Antibody Fv variants against a RelE/ParE family toxin

Target, a type II toxin-antitoxin system RelE/ParE family toxin from Hyphomicrobiales: MKRRSIIYAPAAGDDLDWIYDTIAQAGTPAIASGFEQSIRAFCEGLEYGAERGTLHSELRQGLRTIGFARRVTVAFTVEDRRVVILRIFYGGRDWEADFG

Starting Fv: VH: EVQLVQSGAEVKKPGESLKISCKGSGYTFTSYAIGWVRQMPGKGLEWMGIIDPANSDTRYSPSFQGQVTISADKSITTAYLQWSSLKASDTAMYYCARTDMLFWYDYWGQGTLVTVSS VL: DIVMTQTPLSSPVTLGQPASISCRSSQSLSGRFPFIMLSWLQQRPGQPPRLLIYDGWDRASGVPDRFSGSGAGTDFTLKISRVEAEDVGVYYCMQNLQAPHTFGGGTKVEIK

Backbone model:
């Protein structure tokens, strides 16, 4: 099985920071940290078998999305030696607008 | 089925201590936070605070900070709300409720009526 | 703290007729992502609160489709298309954007 490095685009890093802050404001830093860690673990799991999820070439060449934890959508592309995590959307609605 | 079962009604005098409980069943207790909500007689709902039972991390409403202690014992899937010294103004119905990462309170306990009078 | 203002205080309704409850927040309940940190709770007489609507308009499990939520930003509405006897009770809006989580003052729905 081909192994690929996981790379977070700056926008995906910003998405994770905002998700952390949102959950920490509503709950506690520990709840926020645990959820962020679970998202990162899911994304790291794309290291093997990265050609998953739904292909959305109509929105952007090579764009894939995959759901995690009901309300998280991970947007990514698959290259020969790496997976680029483009965005991490939280809330489950209207993420397509960011690519259109 | 998910259930939150609270301890029974309490009648107390001012100055006494009290610890009420909320036992969760039918789900993985440490995967959800527990919030506590006060409803004074004939009044609306007031959020008191929340605990993550996995690590006992707790956050209080400023109105209740220092007035109550929220705790949990994950080994018996139980959350607690306690007072070191009750006041007559603590007379109310107290609810526990479970919530997920988006903080939707999807299951509620039946309530514990606390009456504090001399 | 986010203040939630709920109207009307009381909504007497003829059986089978619609009811509409308004909730306004002191700041936007929307964030960077397209979600609404607003829920609606139902409290029937002598019962604990029950989650009715979450994320602004999504019905909780087992909630009849006569209940609907709408709104965005700071203005939200709960509608009951045809009030039934079992709908008698007090309804609360609640924000979950930040702690302390805060509630509207409640709206009593009753059959006249």
């Amino acid at each position: 099985m081909k192994r690929r490095s996981i790379i977070y685009a700056p926008a995906a890093g910003d998405d994770l920071d905002w998700i952390y802050d949102t959950i920490a404001q509503a709950g506690t830093p520990a709840i926020a940290s645990g959820f962020e860690q679970s998202i990162r673990a899911f994304c790291e799991g794309l290291e093997y078998g990265a050609e998953r999820g739904t292909l959305h070439s109509e929105l952007r060449q090579g764009l894939r999305t995959i759901g995690f934890a009901r309300r998280v959508t991970v947007a990514f592309t698959v290259e020969d030696r790496r997976v680029v995590i483009l965005r991490i959307f939280y809330g489950g609605r209207d993420w397509e607008a960011d690519f259109g | 089925e998910v259930q939150l079962v609270q301890s029974g009604a309490e009648v107390k005098k001012p100055g006494e201590s009290l610890k009420i409980s909320c036992k969760g069943s039918g789900y993985t207790f440490t995967s959800y936070a527990i919030g506590w909500v006060r409803q004074m007689p004939g009044k609306g709902l007031e959020w008191m605070g929340i605990i993550d039972p996995a690590n006992s991390d707790t956050r209080y409403s400023p109105s209740f900070q220092g007035q109550v202690t929220i705790s949990a014992d994950k080994s018996i899937t139980t959350a607690y709300l306690q007072w070191s010294s009750l006041k007559a103004s603590d007379t109310a119905m107290y609810y526990c409720a479970r919530t997920d990462m988006l903080f939707w309170y999807d299951y509620w306990g039946q309530g514990t009526l606390v009456t504090v009078s001399s | 703290d986010i203040v939630m203002t709920q109207t009307p205080l009381s909504s007497p309704v003829t059986l089978g007729q619609p009811a509409s409850i308004s909730c306004r927040s002191s700041q936007s309940l929307s964030g960077r992502f397209p979600f609404i940190m607003l829920s609606w709770l139902q409290q029937r007489p002598g019962q604990p609160p029950r989650l009715l609507i979450y994320d602004g308009w999504d019905r909780a499990s087992g909630v009849p489709d006569r209940f609907s939520g709408s709104g965005a930003g700071t203005d939200f509405t709960l509608k009951i298309s045809r009030v039934e006897a079992e709908d008698v009770g007090v309804y609360y809006c609640m924000q979950n954007l930040q702690a302390p989580h805060t509630f509207g003052g409640g709206t009593k729905v009753e059959i006249k």

Numbering is sequential along each chain, not by an antibody scheme. Binder residues carry a VH or VL prefix, and unprefixed residues belong to the target.

In the starting complex, the heavy-chain loops covered target I23 to F35, a largely helical stretch, and CDR-H3 also reached target R71 and Y90. CDR-L1 lay across target D15, W18 and I19 on a helix and F89 and Y90 on a strand. CDR-L2 presented two aspartates to target R71 and R93, while CDR-L3 hydrogen-bonded to the target backbone at Q25 and A26.

All complexes were modelled, and every outcome is a prediction rather than a measurement. Each trial was made on the baseline, the best design up to that point.

1. VH L102I was predicted to leave affinity about level with the baseline. Isoleucine rested against target R71 and Y90 as leucine had, and VL R32 picked up a contact with target D14. The two side chains match in size and hydrophobicity, and the site appeared indifferent to where they branched. The mutation was not kept.

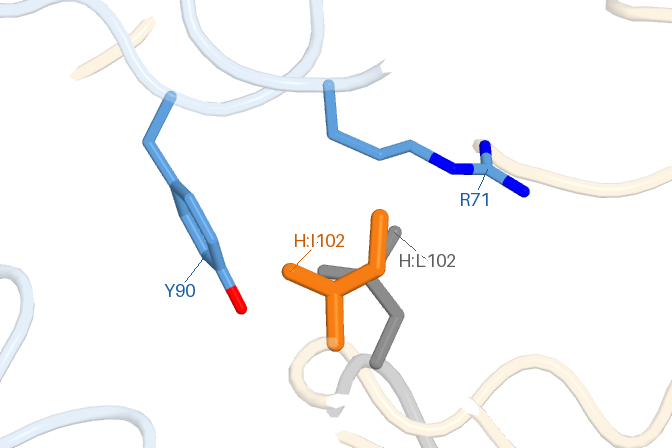
VH L102I beside target R71 and Y90, with the old side chain in gray, the new one in orange and target residues in blue. Throughout, dashed lines are the polar contacts of just the one model drawn; some don't hold up in repeat predictions, and the text doesn't count them.

2. Judged against the baseline, VL G31S made no appreciable difference to predicted binding. Glycine had only grazed target W18, and serine found no lasting partner, so its hydroxyl apparently added nothing. A backbone hydrogen bond from VL D55 to target R93 also dropped out. The baseline stood.

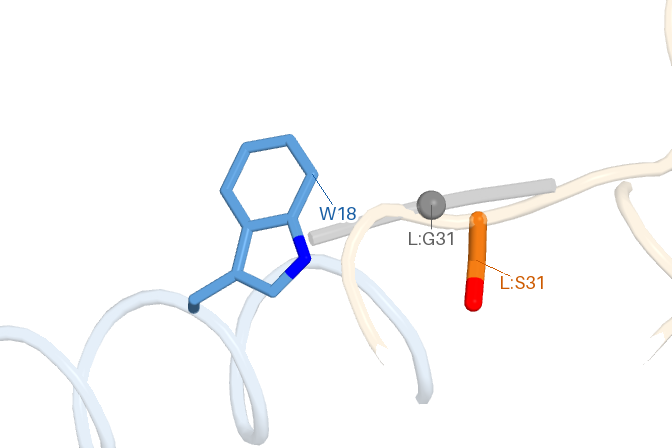
VL G31S with target W18.

3. Swapped into the baseline, VL R32Y/F33H severely impaired predicted binding. The arginine had formed a salt bridge with target D15 and leaned on W18, though it lay near the like-charged R87. The phenylalanine had nestled among target D15, W18, I19, F89 and Y90. The variant could not be placed reliably, so its contacts were unknown. Losing the charge or putting a polar ring in a mostly hydrophobic pocket could each have hurt, and the trial did not separate them. Both mutations were dropped.

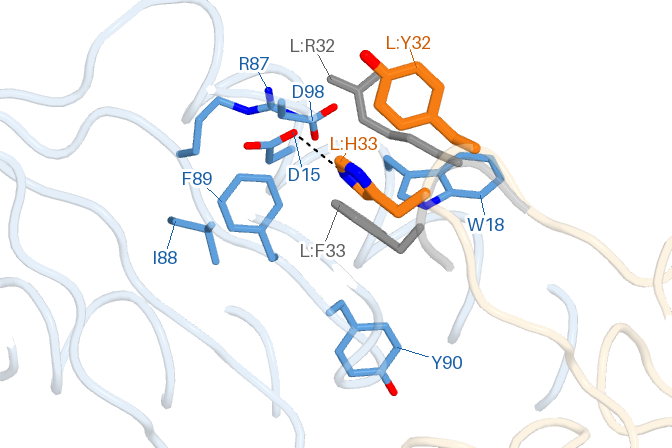
VL R32Y/F33H with target residues including D15, W18, R87, F89 and Y90.

4. For VH R59Y/VL Y54F, the computed effect on binding was strongly unfavorable. VH R59, in CDR-H2, had hydrogen-bonded to the backbone of target A24, Q25 and G27 and lain against T28. The framework residue VL Y54 had merely brushed target R70 and R71. No trustworthy complex emerged for the variant. Tyrosine cannot donate to several carbonyls at once as arginine can, which made VH R59Y the likelier cause, though unproven. Neither mutation was kept.

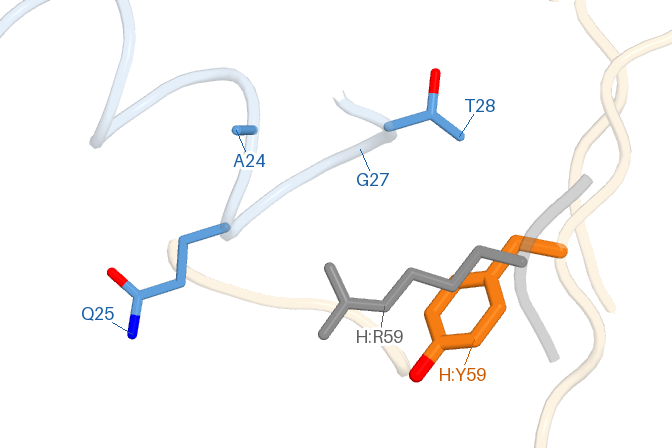
VH R59Y with target A24, Q25, G27 and T28.

5. The VL W57S variant was expected to bind about as well as the baseline. The CDR-L2 tryptophan had lain against target R93, which serine scarcely reached. Aromatic rings often pair well with arginine, but this one seemed to contribute little, perhaps because VL D55 and VL D58 already held that residue through salt bridges. Tryptophan stayed.

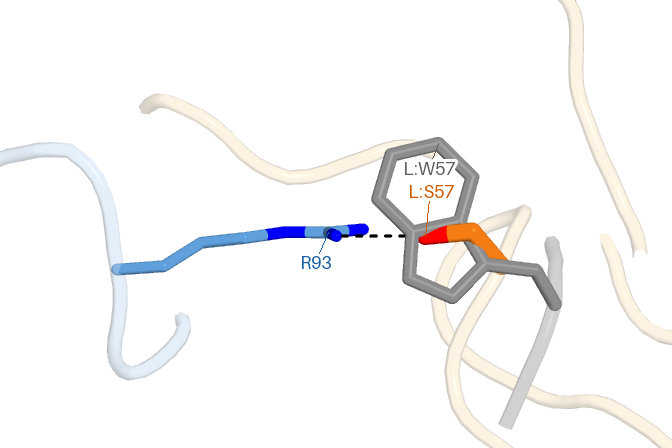
VL W57S with target R93.

6. VH A33L raised predicted affinity above the baseline. Alanine at this CDR-H1 position had made no stable contact, whereas leucine reached target I31, joining VH D52 and VH M101 around it. The longer side chain probably buried more of that hydrophobic surface. Elsewhere, VL R32 gained contact with target D14, and VH R59 lost its hydrogen bond to the Q25 backbone. This variant became the baseline.

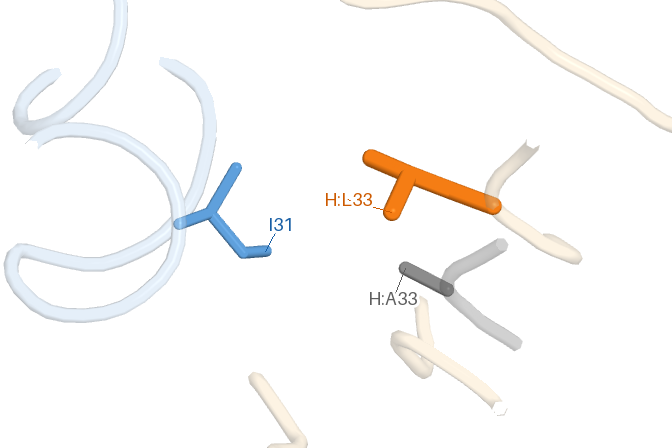
VH A33L with target I31.

7. Compared with the baseline, VH L102W/VL R32S left modelled binding essentially unchanged. Leucine had touched target R71 and Y90, with a backbone hydrogen bond to the latter. Tryptophan spread over target W18, I19, T22, I23, F35 and Y90, while serine gave up the arginine's contacts, including the D15 salt bridge. VH W104 gained a hydrogen bond to target Y90 as VH M101 lost one, along with its I31 contact. Broader hydrophobic contact may have offset the losses, but neither mutation was tested alone. Neither was kept.

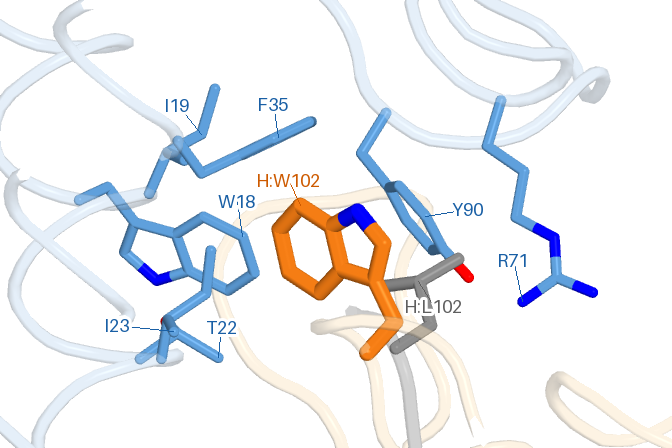
VH L102W with target W18, I19, T22, I23, F35, R71 and Y90.

8. Introduced into the baseline, VL R32M weakened predicted binding. Methionine still lay against target W18 but lost the D15 salt bridge and the D14 contact, and neighboring VL F33 came away from target D15, F89 and Y90. Since trial 7 had lost the same salt bridge at no net cost, the penalty may have reflected the disturbed phenylalanine or the lack of a compensating mutation. Arginine was retained.

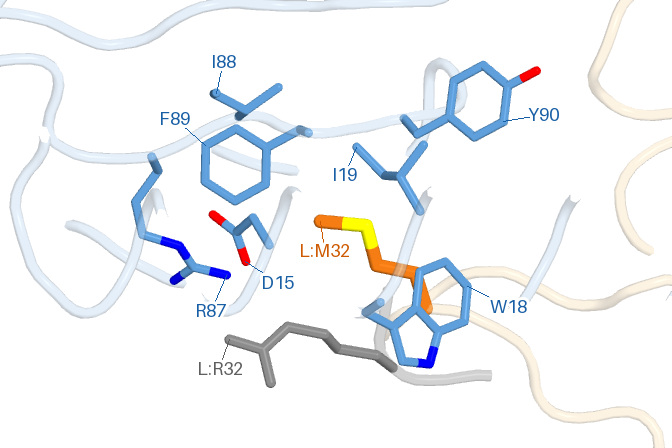
VL R32M with target residues including D15, W18, F89 and Y90.

9. The predicted effect of VL D55N/D58A on binding was unfavorable. Both aspartates had formed salt bridges with target R93, and VL D55 had also made a backbone hydrogen bond to it. Asparagine only skimmed target G91, and alanine had no consistent partner. CDR-L1 also lost contacts with target D14, F89 and D94. New hydrogen bonds to target Q25 apparently could not make up for stripping the negative charge from around R93, although each mutation's share was unknown. The pair was discarded.

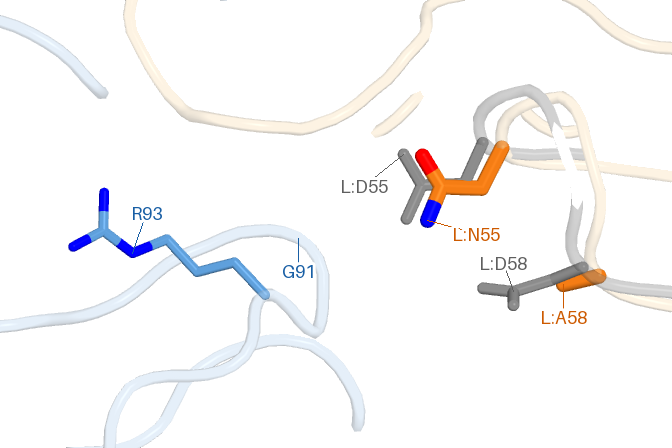
VL D55N/D58A with target G91 and R93.

10. The VH L33T/VL A99F variant was expected to bind far less tightly than the baseline. Leucine had covered target I31, and the CDR-L3 alanine had paired backbone to backbone with target Q25. The variant's placement was too uncertain to assign contacts. A phenyl ring may not have fitted where the main chains came so close, and threonine may have covered I31 poorly, but the two effects could not be told apart. The baseline was unchanged.

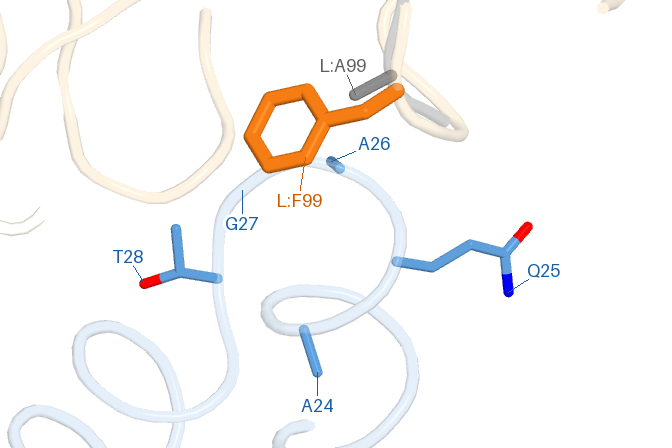
VL A99F laid onto the earlier design's pose, with target A24 through T28.

11. With VH T58V/VL Y54F, predicted affinity stayed roughly flat. Valine, like threonine, made only glancing contact with target T28, while phenylalanine settled against target R71 more than tyrosine had. Neither hydroxyl seemed necessary. Tolerance of VL Y54F here also pointed further toward VH R59Y as the cause of the drop in trial 4. Neither mutation was carried forward.

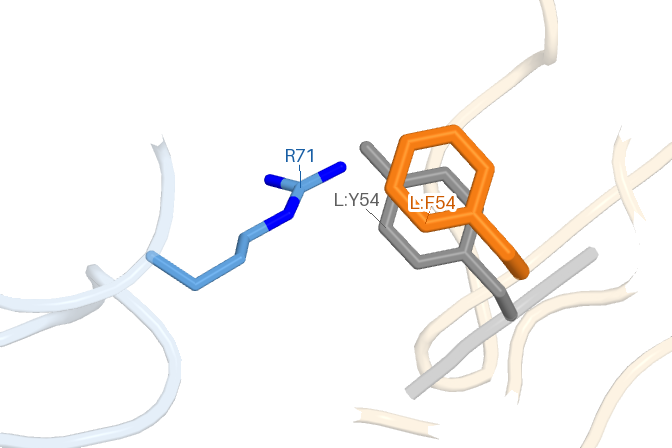
VL Y54F with target R71.

12. Judged against the baseline, VL P34G/F35L improved predicted binding. Proline had rested on target R93 and D94, whereas glycine hardly met R93. Leucine kept the phenylalanine's contact with target W18 but not with Y90. These sparser local contacts did not explain the gain. A more flexible, less bulky CDR-L1 may have let the Fv seat differently, since VH R59 regained its bond to the target Q25 backbone and VH D100 met target R71. The pair entered the baseline together.

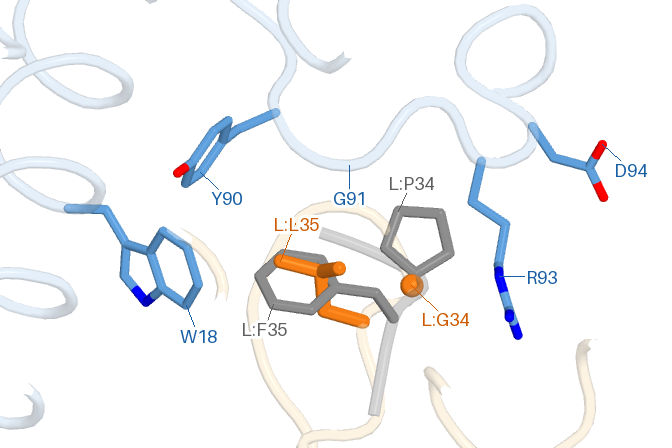
VL P34G/F35L with target W18, Y90, G91, R93 and D94.

13. Swapped into the baseline, VL G34Q/M37F boosted computed binding. Where glycine had been marginal, glutamine lay along target R93, made a backbone hydrogen bond to it and also bonded to the D94 backbone. Methionine had lacked a steady partner, but phenylalanine reached target W18 and T22. VL R32 traded its packing against target D14 for a hydrogen bond to that residue's backbone, and the two VH contacts gained in trial 12 lapsed. The polar bonds to the loop, the aromatic cover on the helix or both could have supplied the gain. Both mutations were carried forward.

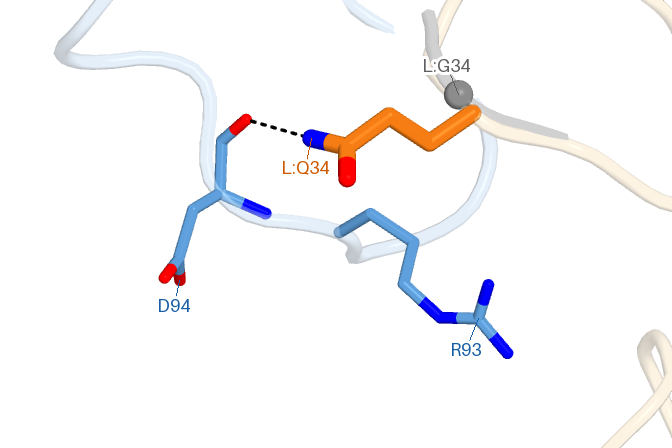
VL G34Q with target R93 and D94.

14. For VL R32N/D58E, the modelled effect on binding was about neutral. Asparagine kept contact with target W18 but lost the D15 salt bridge and the D14 hydrogen bond, while removing a positive charge near target R87. Glutamate preserved the salt bridge to target R93 and added packing against it, and VH Y32 gained a hydrogen bond to target R70. The gains and losses plausibly cancelled. The baseline stood.

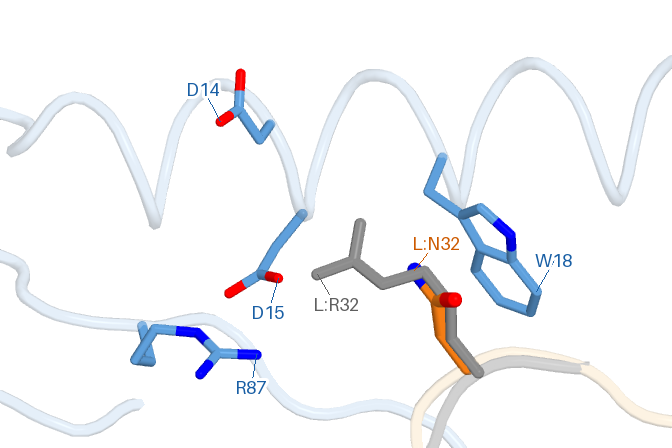
VL R32N with target D14, D15, W18 and R87.

15. The VH D100E/VL W57S variant was expected to bind about as tightly as the baseline. The CDR-H3 aspartate had formed salt bridges with target R70 and R71, and glutamate kept only the one to R71. Serine again made little contact with target R93, and VL Q34 lost its backbone hydrogen bond there. VH D57 left target A30, while VH R59 bonded to the Q25 backbone and VH M101 reached I23, which may have balanced the losses. Neither mutation was kept.

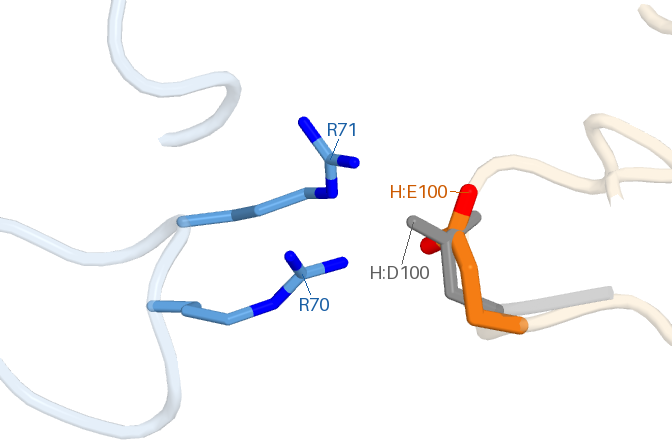
VH D100E with target R70 and R71.

The best design came from trial 13 and carried VH A33L and VL P34Q/F35L/M37F relative to the start. It was predicted to bind far better than the starting Fv, and its interface was modelled with confidence.

Final Fv: VH: EVQLVQSGAEVKKPGESLKISCKGSGYTFTSYLIGWVRQMPGKGLEWMGIIDPANSDTRYSPSFQGQVTISADKSITTAYLQWSSLKASDTAMYYCARTDMLFWYDYWGQGTLVTVSS VL: DIVMTQTPLSSPVTLGQPASISCRSSQSLSGRFQLIFLSWLQQRPGQPPRLLIYDGWDRASGVPDRFSGSGAGTDFTLKISRVEAEDVGVYYCMQNLQAPHTFGGGTKVEIK

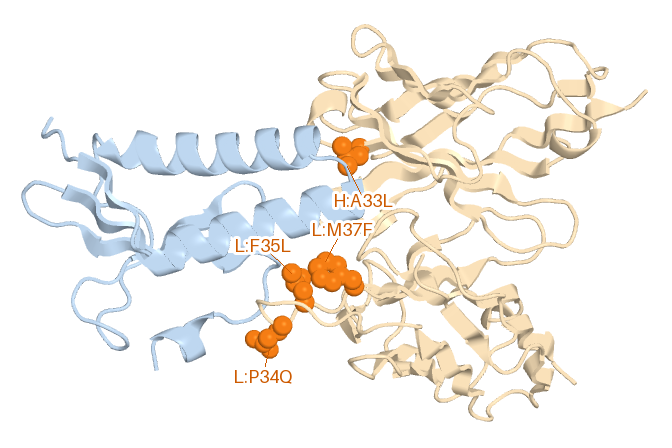
The final complex, with the target in pale blue, the binder in pale orange and side chains that differ from the start as orange spheres.

Against this target, the predictions favored hydrophobic cover on the helices and polar partners for the loops. Leucine at VH 33, against target I31, was the only gain isolated to one mutation. Around target W18, the favored CDR-L1 combined an aromatic ring at VL 33, leucine at VL 35 and phenylalanine at VL 37, with glutamine at VL 34 bonding to target R93 and D94, though all of this evidence came from paired mutations. The predictions also favored acidic side chains at VL 55 and VL 58 facing target R93, arginine at VH 59 for the target's backbone carbonyls, and a small residue at VL 99 beside target Q25.

VH 102 accepted other hydrophobic side chains, and VL 57 did not need its ring. Arginine at VL 32, opposite target D15, was replaced without predicted cost only alongside a second mutation that added contacts. The changes to avoid were VL R32M alone, neutralizing both CDR-L2 acids and, above all, the pairs that put a polar ring at VL 33, tyrosine at VH 59 or bulk at VL 99.